The target is 6-carboxy-5,6,7,8-tetrahydropterin synthase.

Target sequence: MYNKLIDVTKTFTFDSAHHLENYDGDCKYLHGHTYKLEITVRGKTDDCGMVIDFSELKAIVKKEVIKPLDHRYLNEVLDFNPTCENMIVWIFNKLEGLLKKERYWLQKIVLWETPTSFATLEKEQYDVES

Starting minibinder: NEPPSEEELERRRERFAMHMAVLLELAEKYKGRPDFEEWLERDLRNAISFALYGQSADDDDAR

Predicted structure:
């Protein structure tokens, strides 16, 4: 047991359709994305040598984020304009309390909207008040 | 090049089916609009692109 802080990351994908409100461009039409979601938990290893069991992380994220969004029309299921910036905050809100323990916490989310475009939200940024 | 895998084919079907279900629902709302056919064409093109590539209109900058 090395008693070090380690980041562990699991990735997910989901397919959703949306349109963007208050935007005068092509994004106002119904269109879809394959989103790639990276979830990073930081913590110390337990007696089994794990920060968090990847199966447990997978179950939480699939239940709270993937199942509500995958194969869905985002404007119907989310009550805000579904930009990746707004979505990544919503995802952090859904997961933060569930991935918070004495030994580990949700450190970072990355949400890819296209293969080349993504948003990042880190715990320190998430905790900043406006 | 290589033909798509069974997993890729199933993912294409799922993306297309999902997009079409939403499009059919929205088409009922749009049918009275003077620009209905333009909306329909754009939404259909987006559905095909999404099925094939996981994004609309093959555009890496799409929001």
């Amino acid at each position: 047991m090395y008693n070090k802080l380690i980041d562990v990351t699991k990735t997910f994908t989901f397919d959703s359709a949306h349109h963007l409100e208050n935007y005068d461009g092509d994004c106002k039409y119904l269109h879809g994305h394959t989103y790639k979601l990276e979830i990073t938990v930081r913590g110390k290893t337990d007696d089994c040598g794990m920060v968090i069991d990847f199966s447990e992380l997978k179950a939480i994220v699939k239940k709270e984020v993937i199942k509500p969004l995958d194969h869905r029309y985002l404007n119907e299921v989310l009550d805000f304009n579904p930009t990746c910036e707004n979505m990544i905050v919503w995802i952090f809100n859904k997961l933060e309390g569930l991935l918070k323990k004495e030994r580990y916490w949700l450190q970072k989310i990355v949400l890819w909207e296209t293969p080349t475009s993504f948003a990042t939200l880190e715990k320190e940024q998430y905790d900043v008040e406006s | 090049n290589e033909p798509p895998s069974e997993e890729e084919l199933e993912r294409r079907r799922e993306r297309f089916a999902m997009h079409m279900a939403v499009l059919l629902e929205l088409a009922e709302k749009y049918k009275g609009r003077p620009d209905f056919e333009e909306w329909l064409e754009r939404d259909l093109r987006n559905a095909i692109s999404f099925a094939l590539y996981g994004q609309s209109a093959d555009d890496d900058d799409a929001r």

All structures and binding outcomes here are computed rather than measured.

## Candidate 1: M18N/N46T

The binder's Met18, in helix 1, rests against target Ser16, Ala17 and His71. Its Asn46, in helix 2, touches target His31 and hydrogen-bonds to the Leu30 backbone. Under M18N/N46T, the interface is predicted to weaken, and no reliable binding arrangement emerges. Shortening the greasy methionine or disturbing the hydrogen bond could each be responsible.

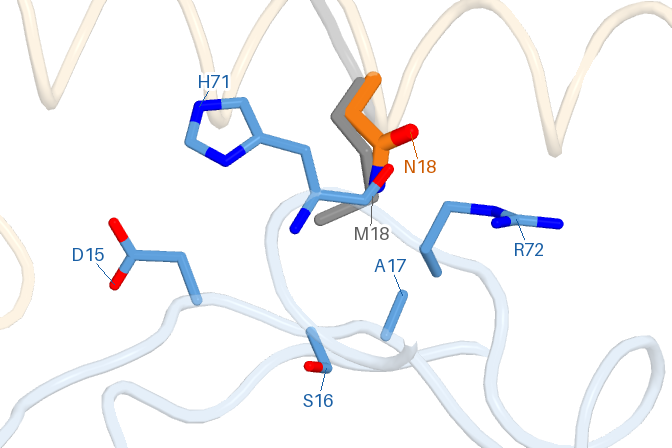
M18N overlaid on the parent's pose, with the old side chain gray, the new one orange and target residues, including Ser16, Ala17 and His71, blue. Each close-up shows one of several predicted models, with close polar atoms joined by dashes; the text counts only contacts that most of the models share.

## Candidate 2: R42V

In binder helix 2, Arg42 forms a salt bridge with target Asp26 and leans on Tyr29. The binder with R42V is expected to match the parent sequence, which stays in place. Valine keeps the tyrosine contact without the charge, suggesting that this salt bridge adds little.

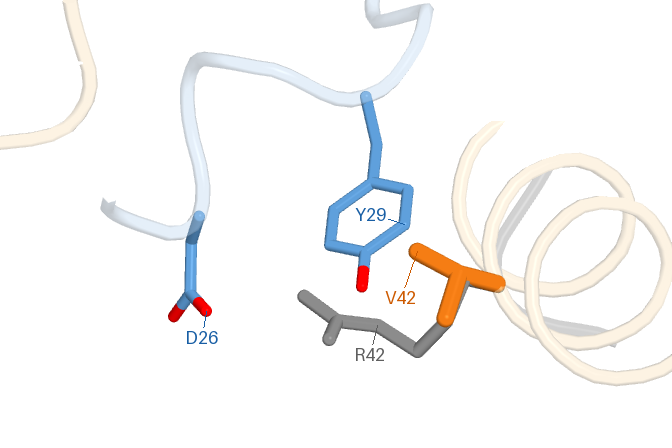
R42V beside target Asp26 and Tyr29.

## Candidate 3: E14W/N46H

Binder Glu14, in helix 1, hydrogen-bonds to target His71, while binder Asn46 bonds to the target's Leu30 backbone. The E14W/N46H mutant should, by prediction, bind less avidly than the parent sequence. Its placement is uncertain. Either ring may fit poorly where a smaller polar group sat.

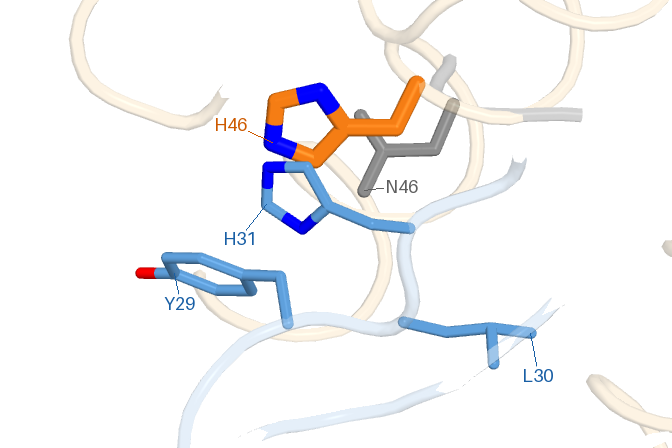
N46H with target Tyr29, Leu30 and His31.

## Candidate 4: E14D/D43E

These swaps shorten binder Glu14, beside target His71, and lengthen binder Asp43, which meets target Leu30 from helix 2. Under E14D/D43E, the modelled interface becomes neither stronger nor weaker.

Asp14 still touches target His71 but loses the hydrogen bond, while Glu43 reaches target Tyr29 and bonds to the Leu30 backbone. Other contacts shift too, and the gains and losses may cancel. Neither swap is kept.

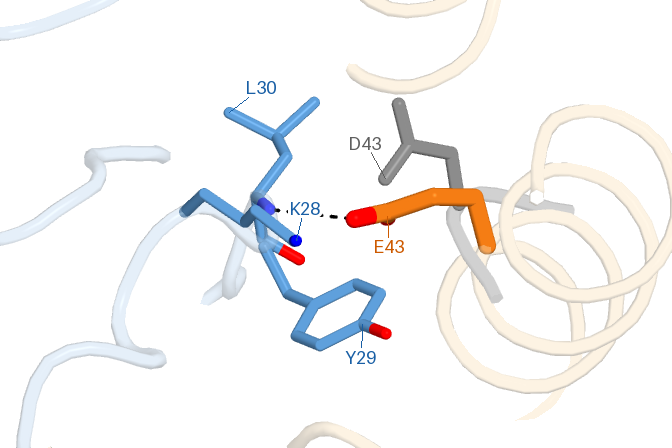
D43E near target Lys28, Tyr29 and Leu30.

## Candidate 5: E14F/G54N

Binder Glu14 contacts target His71, and Gly54, in the binder's tail loop, shares a backbone hydrogen bond with target Thr34. The E14F/G54N mutant is predicted to bind less avidly than the parent sequence, and yields no convincing complex. Phenylalanine cannot replace glutamate's hydrogen bond, and asparagine may restrict a bend that glycine allows.

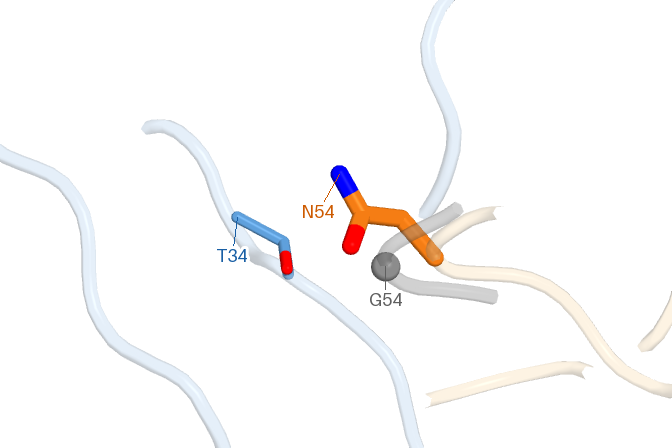
G54N next to target Thr34.

## Candidate 6: V22I/R33E

Val22, in binder helix 1, sits against target Leu30 and Tyr73. Binder Arg33, in the loop between the helices, has no lasting partner on the target. Under V22I/R33E, predicted binding stays about level, so the parent sequence is retained. Ile22 touches the same pair and Glu33 remains unengaged, so the extra carbon and reversed charge seem to offer little.

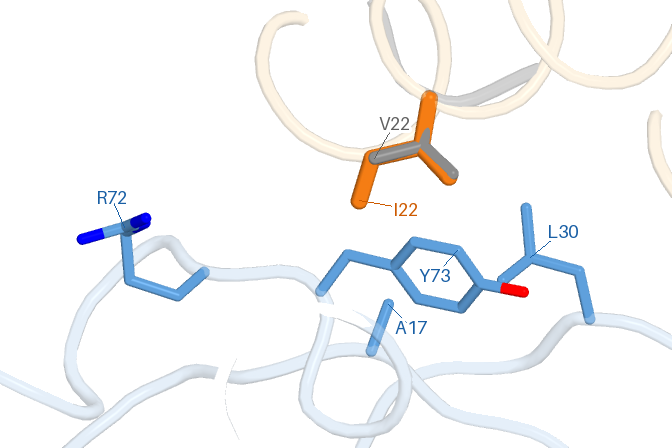
V22I beside target Leu30 and Tyr73.

## Candidate 7: M18F

Binder Met18 lies against target Ser16, Ala17 and His71. The binder with M18F is predicted to outbind the parent sequence, and takes its place.

Phe18 keeps those neighbors and adds target Arg72, although binder Glu14 loses its hold on target His71. A broad, rigid ring probably covers this patch better than a flexible methionine does.

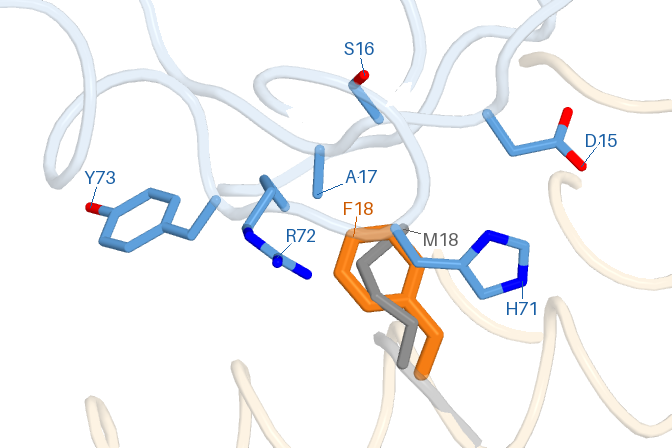
M18F among target Ser16, Ala17, His71 and Arg72.

## Candidate 8: F18Q/R63P

Binder Phe18 covers the patch around target His71. The binder's last residue, Arg63, forms salt bridges with target Glu85 and Glu113, touches Leu20 and Cys27, and bonds through its backbone to His18 and His33.

The F18Q/R63P mutant is expected to bind far less avidly than the parent sequence, with no dependable fit. It gives up both an aromatic surface and a well-paired positive charge, and either loss could be costly.

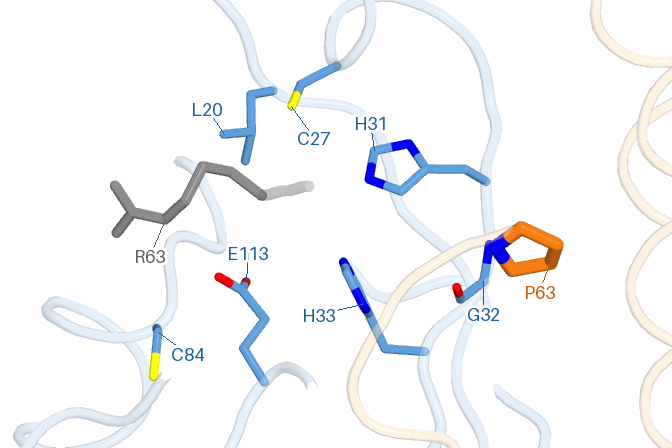
R63P overlaid on the parent's pose, near target Leu20, Cys27, His33 and Glu113.

## Candidate 9: E25R/I48V

Neither Glu25 in binder helix 1 nor Ile48 in helix 2 consistently touches the target, though Glu25 lies near target Glu76 in the starting design. Under E25R/I48V, the computed interface becomes stronger, and both swaps carry forward.

Arg25 forms a salt bridge with target Glu76, while Val48 stays off the interface. Turning a like charge into an opposite one is a plausible explanation, but the swaps are not tested separately.

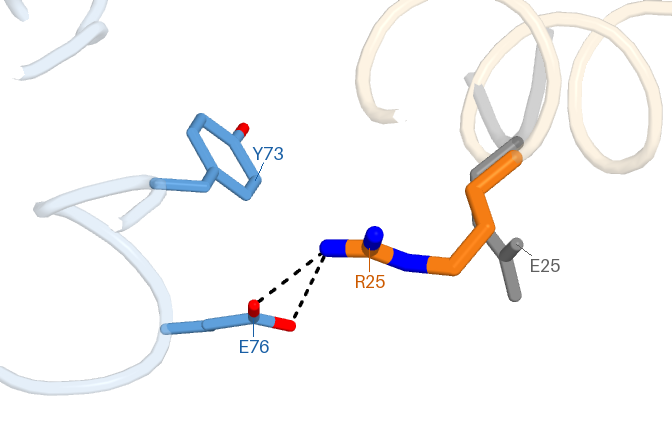
E25R with target Tyr73 and Glu76.

## Candidate 10: V22I

Binder Val22 still meets target Leu30 and Tyr73. The binder with V22I alone is predicted to match the parent sequence, and is not adopted. Isoleucine keeps both contacts and binder Phe18 picks up target Asp15. This hydrophobic spot seems to accept either branched side chain.

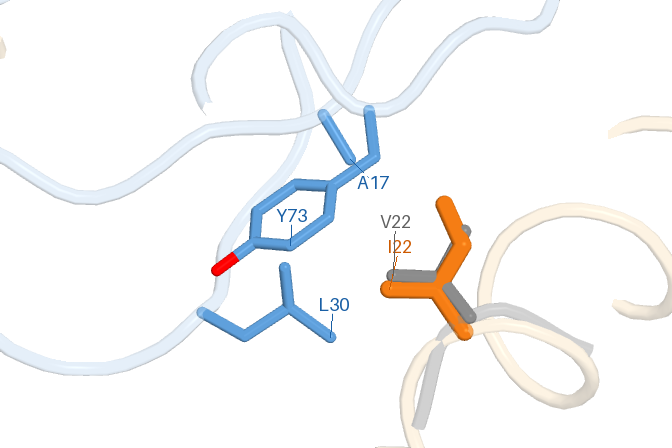
V22I near target Ala17, Leu30 and Tyr73.

## Candidate 11: D43L/F50D

In binder helix 2, Asp43 touches target Leu30 and bonds to its backbone, while Phe50 lies across target Asp15, Gly32 and His33. The D43L/F50D mutant is predicted to bind far less avidly than the parent sequence, and finds no clear seat. Leucine cannot make the side-chain hydrogen bond, and Asp50 replaces a ring with a charge that target Asp15 may repel.

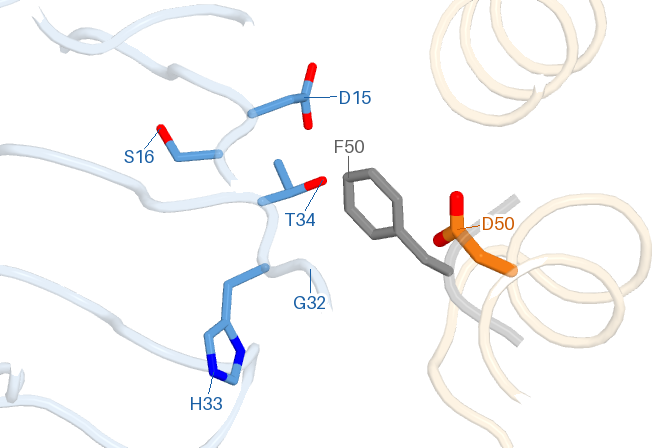
F50D beside target Asp15, Gly32 and His33.

## Candidate 12: D60I

Asp60, in the binder's tail, makes backbone hydrogen bonds with target Thr114, Thr116 and Ser117. Under D60I, the modelled interface becomes much weaker.

Ile60 makes no lasting contact, binder Arg63 loses target His18, Leu20 and Cys27, and binder Asp58 moves close to the like-charged target Asp26. Although the old bonds run through the backbone, the aspartate side chain probably helps hold the tail in shape.

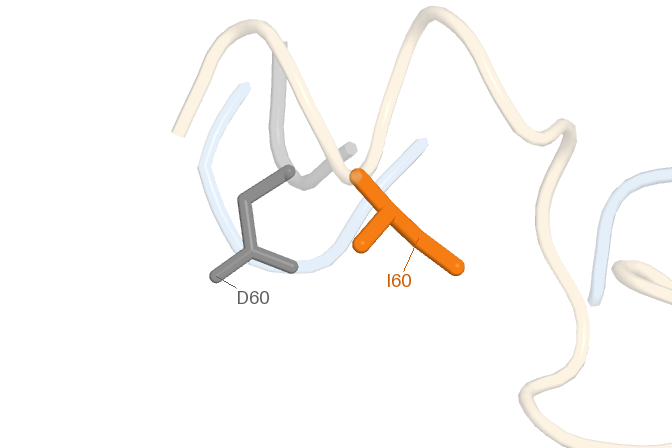
D60I with the old binder overlaid on the new pose, and no target residue near enough to draw.

## Candidate 13: F50L/R63I

Binder Phe50 covers target Asp15, Gly32 and His33, and binder Arg63 pairs with target Glu85 and Glu113. The binder with F50L/R63I is expected to fall far short of the parent sequence. No trustworthy complex emerges, but isoleucine cannot form salt bridges, and leucine may be a poor substitute for a flat ring.

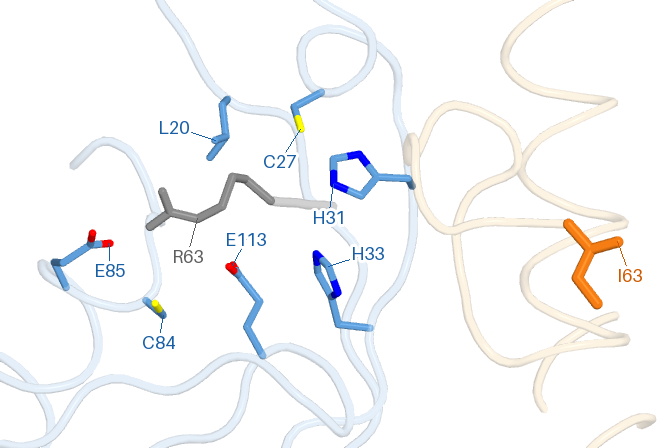
R63I overlaid on the parent's pose, among target Leu20, Cys27, Glu85 and Glu113.

## Candidate 14: H19T/A62Y

His19, in binder helix 1, contacts target Leu30 and His31. Ala62, in the tail, only grazes target Cys27, His33, Glu113 and Thr114. The H19T/A62Y mutant should, by prediction, bind more avidly than the parent sequence, and both swaps are kept.

Thr19 just brushes target Leu30, but Tyr62 settles against target Asp26, Cys27 and His31 and hydrogen-bonds to the Asp26 backbone. The tyrosine may fill space that alanine leaves empty, though Thr19 could also contribute.

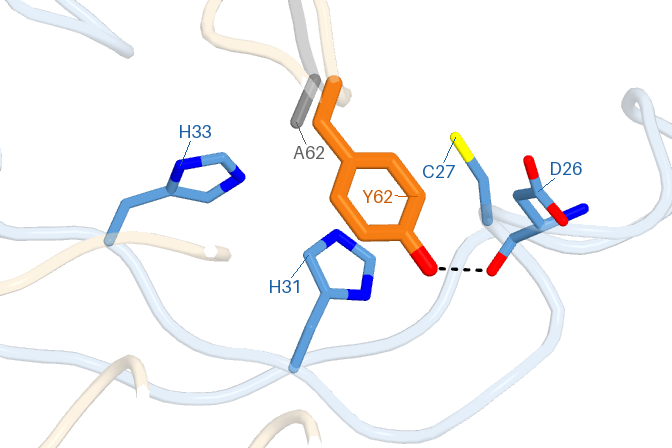
A62Y with target Asp26, Cys27, His31 and His33.

## Candidate 15: V22I/D43G

Binder Val22 touches target Leu30 and Tyr73, and binder Asp43 bonds to that leucine's backbone. Under V22I/D43G, the interface is predicted to strengthen, making this the new parent sequence.

Ile22 keeps the same partners, Gly43 hardly reaches the target, and binder Leu23 and Glu38 gain contacts with target Leu30 and Tyr29, respectively. Some other contacts disappear. V22I was neutral earlier, which points toward D43G or the combination, but the contacts do not clearly explain the gain.

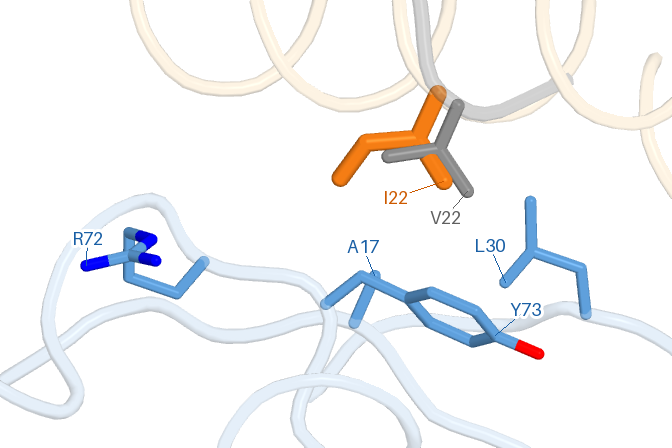
V22I among target Ala17, Leu30, Arg72 and Tyr73.

## Candidate 16: R15M/W39F

Arg15, in binder helix 1, lies against target Asp15, and Trp39, in helix 2, against target Tyr29. The binder with R15M/W39F is computed to underperform the parent sequence by a wide margin.

Met15 touches target Asp15 and His71, while Phe39 scarcely reaches Tyr29. Binder Arg11 and Gly54 lose their hydrogen bonds to target Thr13 and Thr34. Removing a positive charge beside an aspartate, shrinking the ring, or both may loosen the fit.

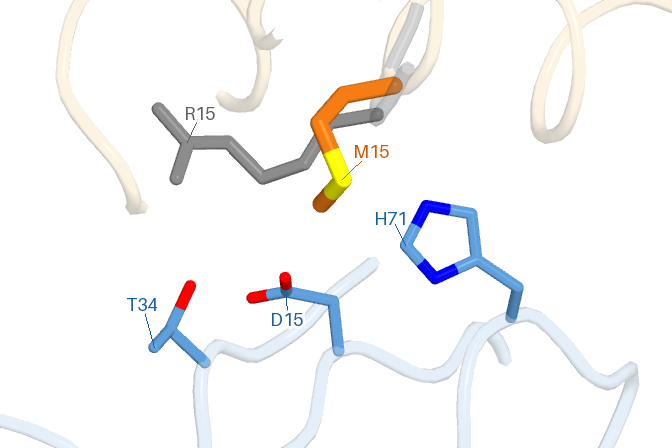
R15M near target Asp15, Thr34 and His71.

## Candidate 17: R15P/I22T

Binder Arg15 meets target Asp15, and binder Ile22 meets target Leu30 and Tyr73. The R15P/I22T mutant is expected to bind far less avidly than the parent sequence.

Thr22 keeps its neighbors, but Pro15 only skims target His71. Binder Arg11 loses its bonds to target Thr13 and Asp15, and binder Gly54 its bond to target Thr34. Proline may distort helix 1, and polar threonine may suit the greasy patch poorly.

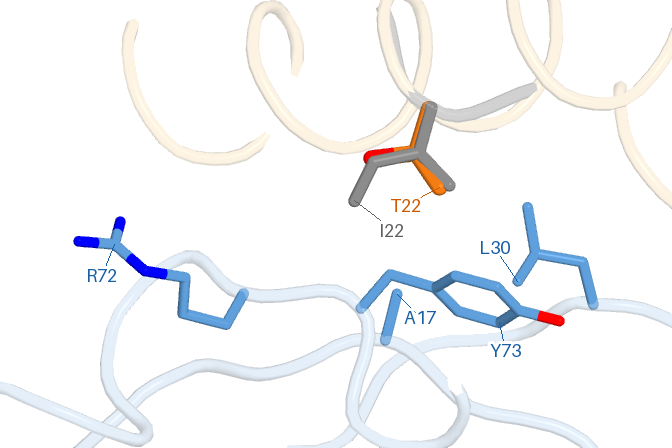
I22T beside target Leu30 and Tyr73.

## Candidate 18: E38I

Glu38, in binder helix 2, touches and hydrogen-bonds to target Tyr29. Under E38I, the predicted interface is neither stronger nor weaker, and the parent sequence stands. Ile38 keeps the contact without the bond, so that bond seems dispensable or offset by hydrophobic packing.

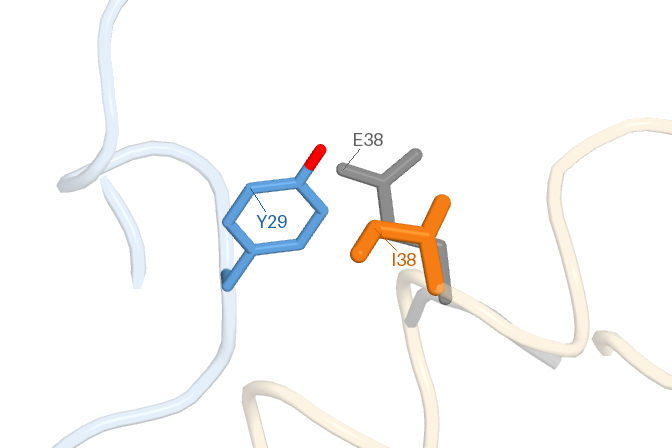
E38I next to target Tyr29.

## Candidate 19: T19V/R63H

Binder Thr19 lightly touches target Leu30, while binder Arg63 bridges target Glu85 and Glu113. The binder with T19V/R63H is predicted to underperform the parent sequence.

Val19 makes only glancing contacts. His63 touches target Leu20 and Thr83 and hydrogen-bonds to His18 and Glu85, but the salt bridges are gone. A shorter, mostly neutral side chain probably suits this acidic pocket less well, though its effect is not isolated.

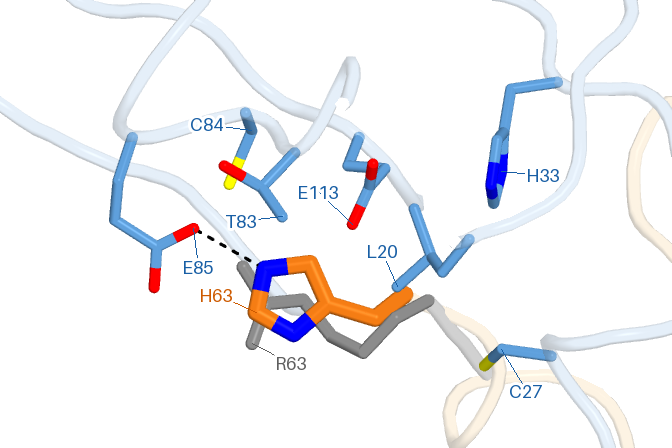
R63H among target Leu20, Thr83, Glu85 and Glu113.

## The resulting design

The best design is candidate 15, which carries M18F/H19T/V22I/E25R/D43G/I48V/A62Y and is predicted to bind far better than the starting minibinder.

Final sequence: NEPPSEEELERRRERFAFTMAILLRLAEKYKGRPDFEEWLERGLRNAVSFALYGQSADDDDYR

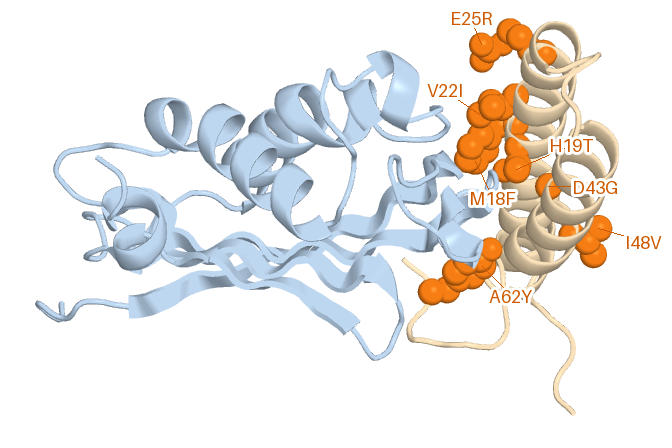
The final complex, with the target pale blue, the binder pale orange and side chains that differ from the start as orange spheres.

## What this target wants

Along the binder's helices, the predictions favor hydrophobic coverage: an aromatic ring at 18 against target Ser16 and His71, and valine or isoleucine at 22, which joins binder Leu26 against target Leu30 and Tyr73. The best design also retains Trp39 on target Tyr29, Phe50 over target Gly32 and His33, and Asn46 bonded to the target's Leu30 backbone. Small residues are accepted at 19 and 43.

Arginines at 11, 15, 25 and 63 appear to suit the target's acidic Asp15, Glu76, Glu85 and Glu113. Not every polar contact matters, however, since positions 38 and 42 each take a hydrophobic residue at little predicted cost. In the tail, the favored combination is Gly54, Asp60, Tyr62 and Arg63.

The clearest swap to avoid is D60I. With less certainty, because the evidence comes from paired swaps, the predictions also disfavor polar residues at 18 or 22, proline in helix 1, bulky rings at 14, replacing Trp39, Asn46 or Phe50, and removing the positive charge at 15 or 63.